Target, a cytidyltransferase-like domain-containing protein from Candidatus Uhrbacteria: MTRRVLIFGTFDGFDAGHQFVIAEAAKKGSDLVVAVARDTHVQTLKKKNPKNTQEVRAKRVSEDPHVSQVVLSDETLGTYQILDEINPDVIALGFDQDALKTDITQWMHMHNRSIPIETLSYFPE

Starting design, a 63-residue minibinder: MTRLERALDRVNAAFVELAERGMSADEMRRRLHARFQSELTDAEFSEIFNEVLVGWAELGNRD

The binder approached the site mainly with its third helix and C-terminal tail. That helix lay against target Phe8, Val42, Leu45, Ala99 and Leu100, while the tail ran past the target's Thr10–Asp12 loop and formed salt bridges with target Asp15, Lys46 and Glu125. The binder's first helix reached target Leu45 and Lys47.

Every structure here was computed, and every statement about binding was inferred from those models without measurement. Each mutant was made from the working design, the best so far, and its changes were carried forward only if it was predicted to bind more tightly.

The first mutant combined Asp9Asn, Leu53Phe and Leu59Val, and predicted affinity decreased sharply. It could not be placed reliably on the target. Binder Leu59 had packed against target Val42, Leu45 and Lys46 while hydrogen-bonding to Thr10 through its backbone, and the shorter valine may have filled that space poorly. Asparagine also removed the charge that binder Asp9 had paired with target Lys47.

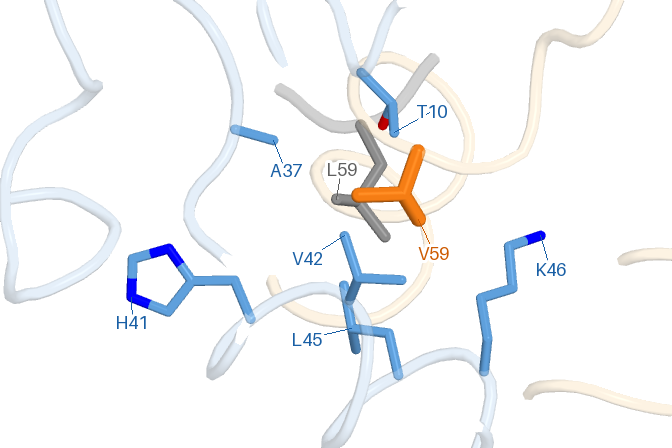
Leu59Val near target Thr10, Val42, Leu45 and Lys46, with the old side chain gray, the new one orange and target residues blue. Only one of the repeated predictions is pictured each time, with dashes for its possible hydrogen bonds; the text goes by what most predictions agree on, which may be fewer bonds.

Leu53Tyr with Glu58Phe was predicted to be deleterious. Binder Leu53 had rested on target Ala99, and binder Glu58 on target Phe8 and Leu100. Aromatic rings might seem suited to such nonpolar neighbors, but the model gave no dependable arrangement in which to examine their fit.

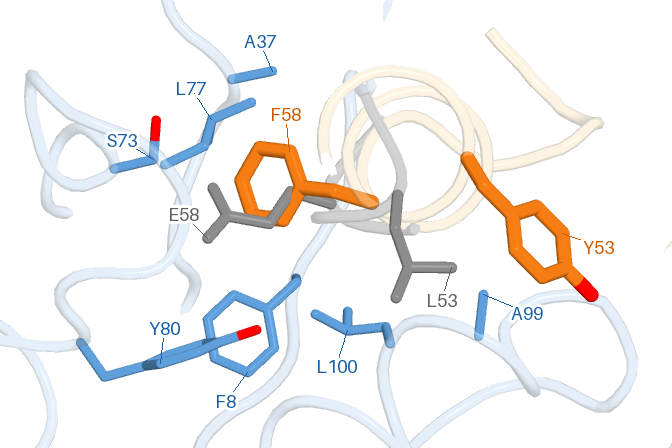
Glu58Phe and Leu53Tyr near target Phe8, Ala99 and Leu100.

A mutant carrying Asn12Asp, Glu58Asp and Leu59Ile was predicted to bind much more weakly, and its position was uncertain. Binder Asn12 had hydrogen-bonded to the backbone of target Leu45, and aspartate lacks its amide donor. The other changes shortened the side chain facing target Phe8 and moved the branch of residue 59 closer to its backbone.

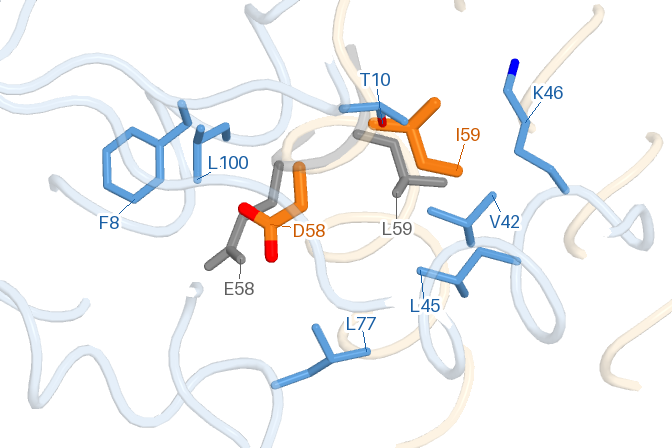
Leu59Ile and Glu58Asp near target Phe8, Val42, Leu45 and Leu100.

Val52Met and Val54Phe together were predicted to be very harmful. Binder Val52 had only grazed target Leu45, whereas binder Val54 had packed against target Asp103. Crowding by the larger residues was possible, but no trustworthy complex emerged to confirm it.

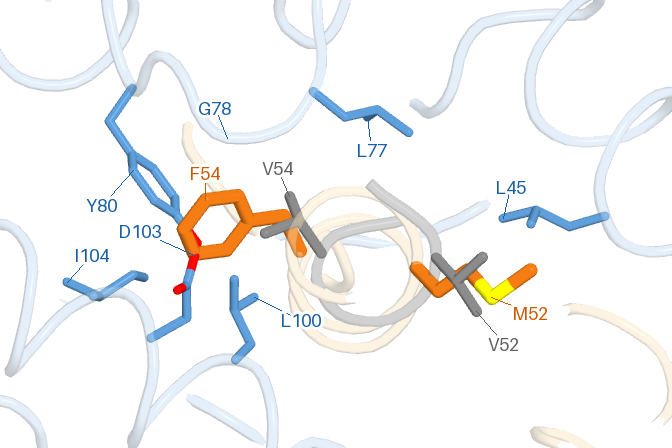
Val54Phe and Val52Met near target Leu45, Leu100 and Asp103, with the mutant laid onto the earlier design's pose.

With Val54Phe, Asn61Lys and Arg62Phe, predicted affinity decreased, and the binding mode was again unresolved. Binder Asn61 had contacted target Asp96, and binder Arg62 had formed salt bridges with target Asp15 and Glu125. Phenylalanine could not replace that charge, and a lysine next door evidently did not rescue the combination.

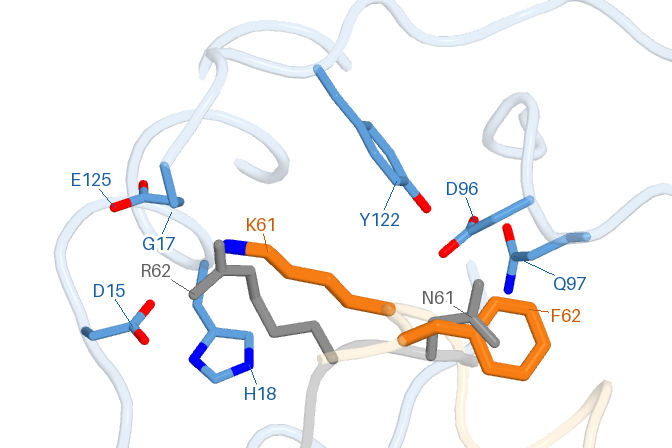
Arg62Phe and Asn61Lys near target Asp15, His18, Asp96 and Glu125.

Asn12Leu with Ala57Ser was predicted to be strongly beneficial, and this mutant became the working design. Binder Leu12 gave up the hydrogen bond to target Leu45 but packed against both Leu45 and Lys47, whose long stem offers nonpolar surface. Binder Ser57 kept alanine's contacts and added hydrogen bonds to the backbone of target Gln97 and Leu100, as a hydroxyl can with little extra bulk. Elsewhere, binder Val16 gained contact with target Lys46, and binder Leu59 with target Ala37. Either change, or both, could have produced the gain.

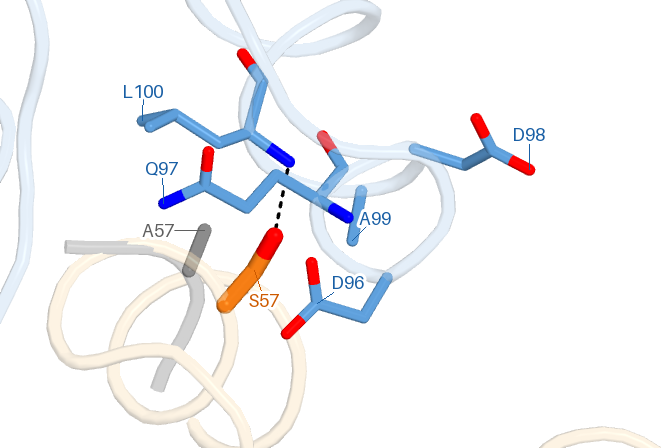
Ala57Ser near target Gln97, Ala99 and Leu100.

The combination of Val16Gln and Arg62Asn was predicted to bind more weakly. Binder Gln16 added a hydrogen bond to the backbone of target Lys46. However, binder Arg62 had lain along target Asp15, Gly17, His18 and Phe123, and asparagine reached only His18. The lost packing and Asp15 salt bridge probably outweighed the new bonding.

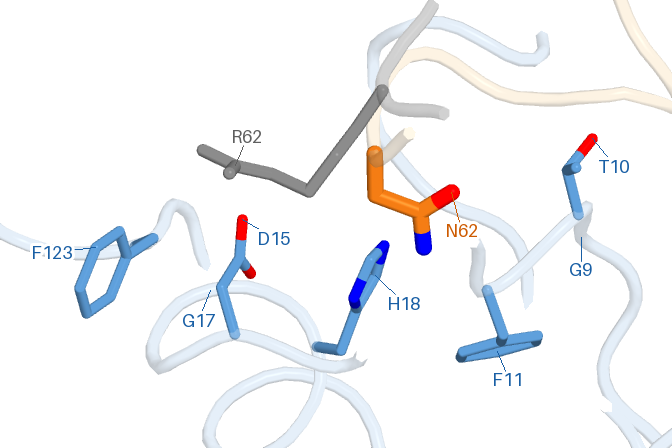
Arg62Asn near target Asp15, Gly17, His18 and Phe123.

Introducing Ala13Arg, Glu20Met and Asp63Glu caused a large decrease in predicted affinity. Binder Arg13 put a positive charge beside target Lys47. Binder Glu63 retained aspartate's salt bridges with target Lys46 and Lys48 but came close to the negative target Asp12. Repulsion at either place was a plausible cause, while binder Met20 merely brushed target Lys48.

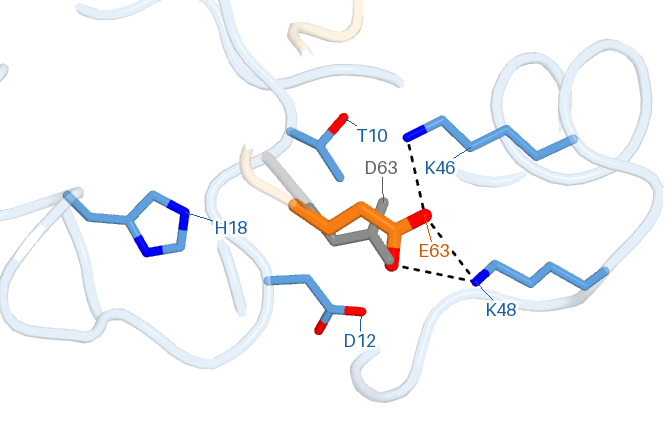
Asp63Glu near target Asp12, His18, Lys46 and Lys48.

Leu12Val, Ser57Val and Asn61His were predicted to be highly deleterious as a set. Binder Val12 no longer reached target Lys47, and binder Val57 lacked the hydroxyl that had bonded to the target backbone. The binder shifted, and its residues 53 and 54 left target Ala99. Hydrogen bonding from binder His61 to target Asp96 and a new salt bridge from binder Arg29 to target Asp103 apparently did not compensate.

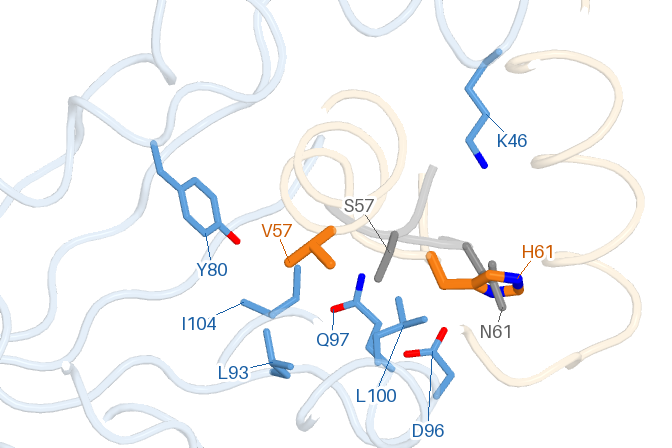
Ser57Val and Asn61His near target Asp96, Gln97, Leu100 and Ile104.

The next mutant, with Leu53Asp, Glu58Gln and Arg62Gln, was predicted to bind more weakly. Binder residues 53 and 58 kept their partners, although aspartate now set a charge against nonpolar target Ala99. The clearest loss was at binder residue 62, where glutamine forfeited the salt bridge to target Asp15 and only skimmed His18 and Val21.

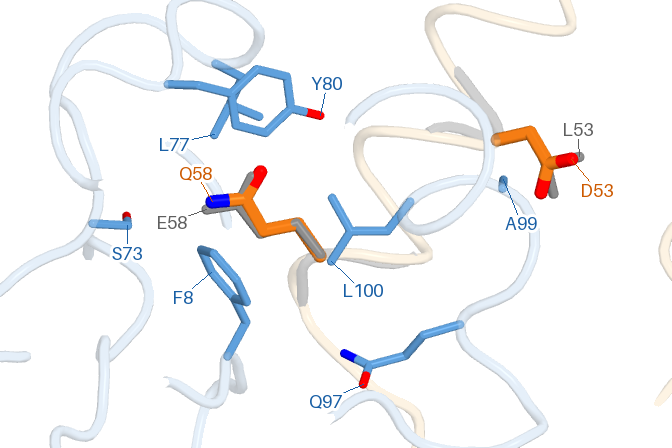
Glu58Gln and Leu53Asp near target Phe8, Ala99 and Leu100.

Predicted affinity decreased steeply with Gly60Ser and Asp63Tyr. Binder Asp63 had tied the tail to target Phe11, Asp12 and His18 through its backbone, and to Lys46 and Lys48 through its charge. Tyrosine exchanged all of this for packing on target Val21. Binder Ser60 lost glycine's backbone bond to target Lys46, perhaps because serine permits fewer backbone conformations.

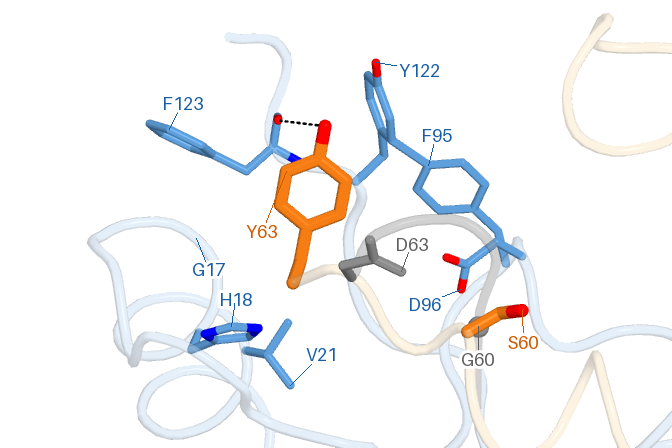
Asp63Tyr and Gly60Ser near target His18, Val21 and Asp96, with the old binder laid onto the new pose.

Glu20Asp paired with Arg62Trp was predicted to be harmful. Binder residue 20 had no lasting contact in either form, which pointed to residue 62. Tryptophan packed against target His18, Val21, Gly94 and Gln97 but left Asp15 and Phe123, suggesting that a broad ring was no substitute for arginine's reach and charge.

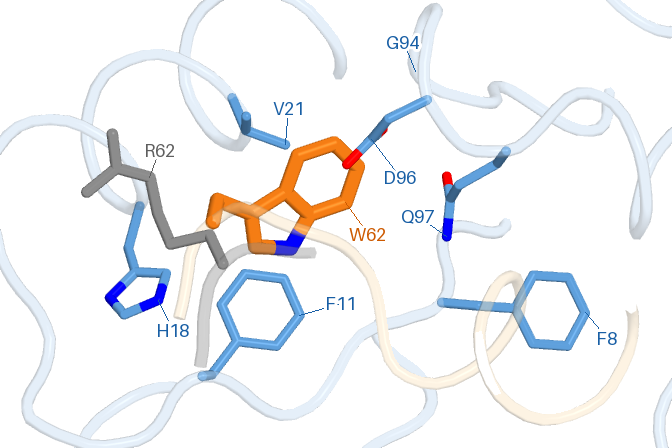
Arg62Trp near target His18, Val21, Gly94 and Gln97.

A mutant bearing Leu53Arg, Val54Leu and Ser57His was predicted to bind far more weakly, and no convincing complex was obtained. All the original residues had packed against target Ala99, and each replacement was larger. Histidine in particular may not have fitted where binder Ser57 had bonded to the target backbone.

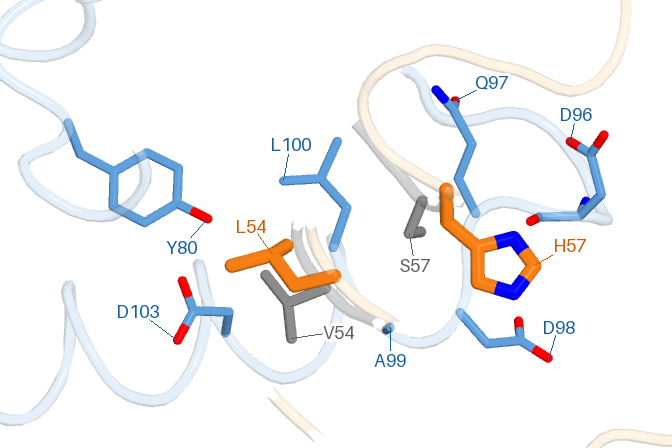
Ser57His and Val54Leu near target Gln97, Ala99, Leu100 and Asp103.

Asp9Glu, Glu58Gln and Arg62Asn together produced a large decrease in predicted affinity. Binder residue 9 had no stable partner before or after, and binder Gln58 still packed on target Phe8 and Leu100. Binder Asn62 hydrogen-bonded to target Gly17 and His18 but lost the Asp15 salt bridge, and binder Asp63 lost its backbone bond to target Phe11. A loosened tail could explain the direction, though the contacts did not clearly explain the size.

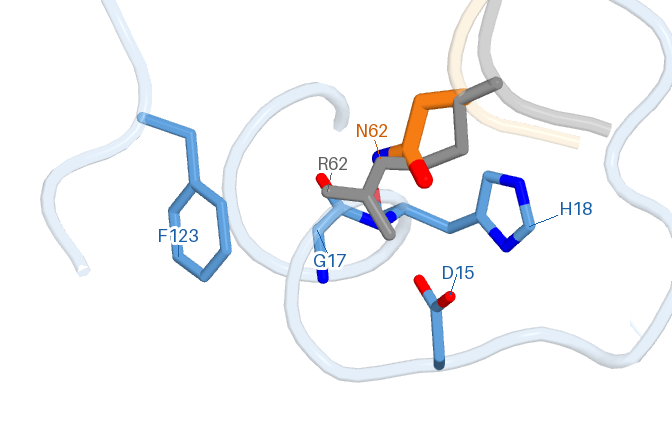
Arg62Asn near target Asp15, Gly17, His18 and Phe123.

With Ala13Asp, Ala34Glu and Asn61Ser, predicted affinity increased, and these changes entered the working design. Binder Asp13 formed a salt bridge with target Lys47, which alanine had scarcely reached. The earlier mutant with arginine here had fared badly, consistent with a preference for negative charge. Binder Ser61 gave up a backbone bond to target Lys46 but added a side-chain hydrogen bond to target Asp96. Binder Glu34 made no persistent contact, and the individual contributions remained unseparated.

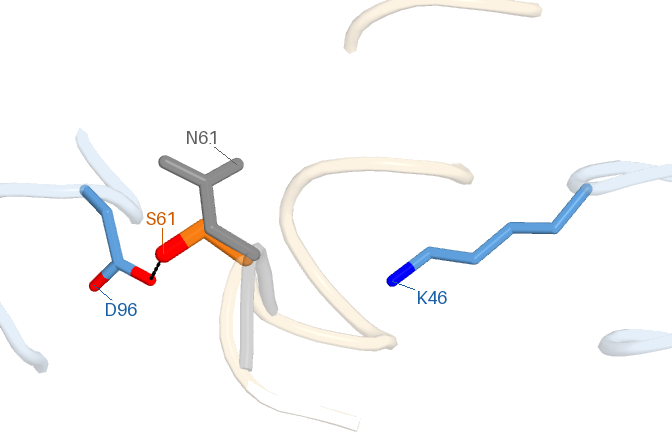
Asn61Ser near target Lys46 and Asp96.

Val16Leu with Glu58Met was predicted to be deleterious. Binder Leu16 extended its packing from target Lys46 to Lys47. Binder Met58 kept target Leu100 and reached Leu77 and Tyr80 but left Phe8, while binder Trp56 lost its packing on target Leu45. The new nonpolar contacts seemingly did not repay those displaced.

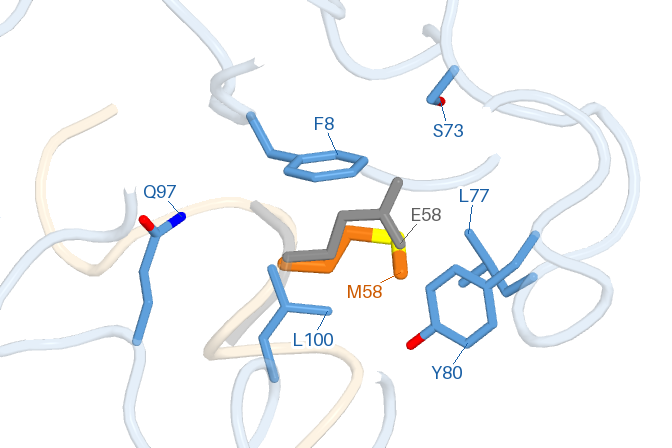
Glu58Met near target Phe8, Leu77, Tyr80 and Leu100.

The mutant containing Val16Thr, Arg62Phe and Asp63Glu was predicted to bind much more weakly. Binder Thr16 traded packing on target Lys46 for a hydrogen bond to the backbone of target Leu45. Binder Phe62 lay against target Gly17, His18 and Val21 without a salt bridge, and binder Glu63 held no steady contact. Losing the charge pairs at both terminal residues probably dominated.

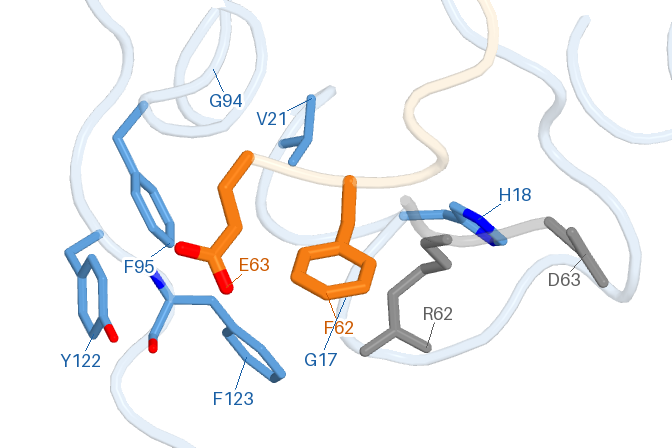
Asp63Glu and Arg62Phe near target Gly17, His18 and Val21, with the old binder laid onto the new pose.

Leu12Ile, Leu53Phe and Leu59Phe were jointly predicted to be very harmful, leaving the binder without a well-defined position. Binder Leu59 had been nestled among target Ala37, His41, Val42, Leu45 and Lys46. Mutants with valine, isoleucine or phenylalanine there had all fared badly, suggesting a pocket suited to leucine's shape, although each carried other changes.

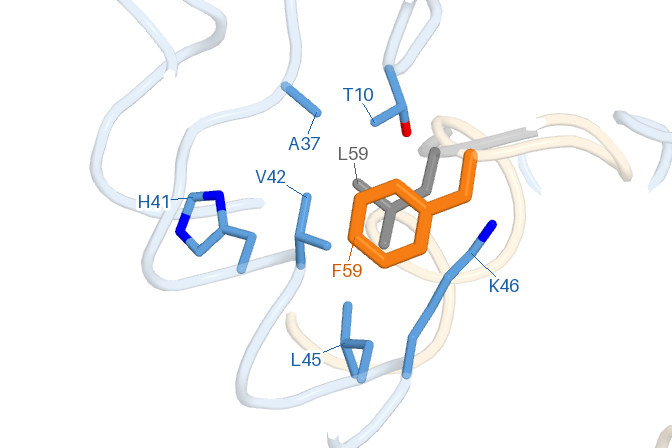
Leu59Phe near target Ala37, His41, Val42, Leu45 and Lys46.

Thr2Ser, Ile48Phe and Glu51Tyr together were predicted to be helpful and were kept. Binder Tyr51 packed against target Leu77, a nonpolar surface that glutamate had not engaged. Binder Ser2 and Phe48 made no regular target contact, so the tyrosine was the likeliest contributor, though effects within the binder could not be excluded.

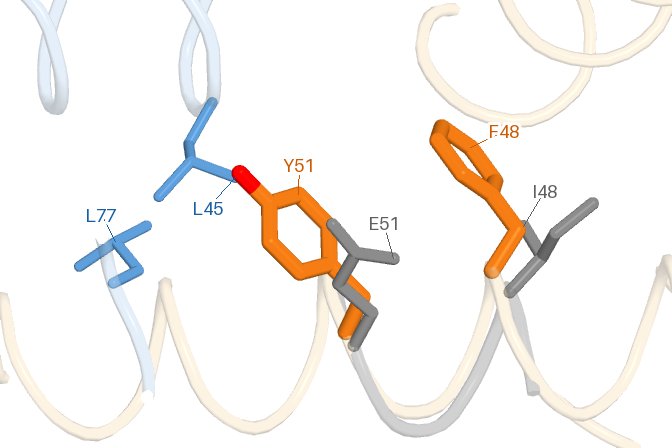
Glu51Tyr and Ile48Phe near target Leu45 and Leu77.

This mutant was the best design overall, with a confidently modelled interface and a predicted affinity far above that of the start. It carried Thr2Ser, Asn12Leu, Ala13Asp, Ala34Glu, Ile48Phe, Glu51Tyr, Ala57Ser and Asn61Ser.

Final design: MSRLERALDRVLDAFVELAERGMSADEMRRRLHERFQSELTDAEFSEFFNYVLVGWSELGSRD

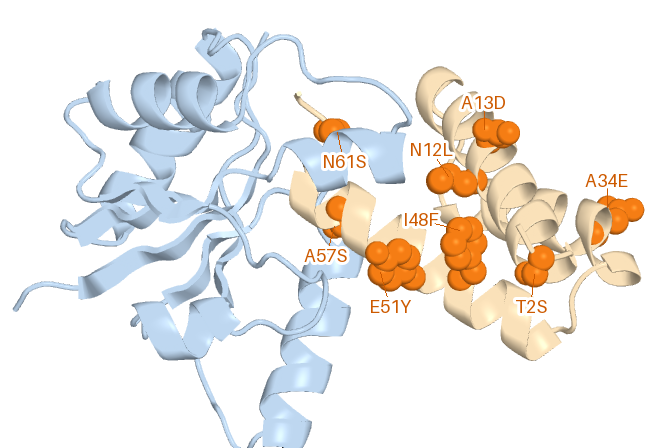
The whole final complex, with the target pale blue, the binder pale orange and side chains that differ from the start as orange spheres.

Because the changes came in groups, the preferences at single positions remained inferences. In the binder's third helix, the predictions favored Leu59 in the pocket around target Val42 and Leu45, Trp56 against target Leu45 and Lys46, and Glu58 against target Phe8 and Leu100. They favored a small hydroxyl at binder position 57 for the backbone of target Gln97 and Leu100, aliphatic Leu53 and Val54 over target Ala99, and Tyr51 on target Leu77. In the first helix, they favored Leu12 and Val16 along target Leu45 to Lys47, with Asp13 opposite Lys47. In the tail, they favored Gly60, Ser61 beside target Asp96, Arg62 for target Asp15 and Glu125, and Asp63 for target Lys46 and Lys48.

The predictions argued against larger residues at binder positions 54 and 57, rings or charges at 53, replacement of Glu58 or Leu59, and positive charge facing target Lys47. They also consistently disfavored mutants that altered binder Arg62 or Asp63, where both the charge and the length of the side chain appeared to matter.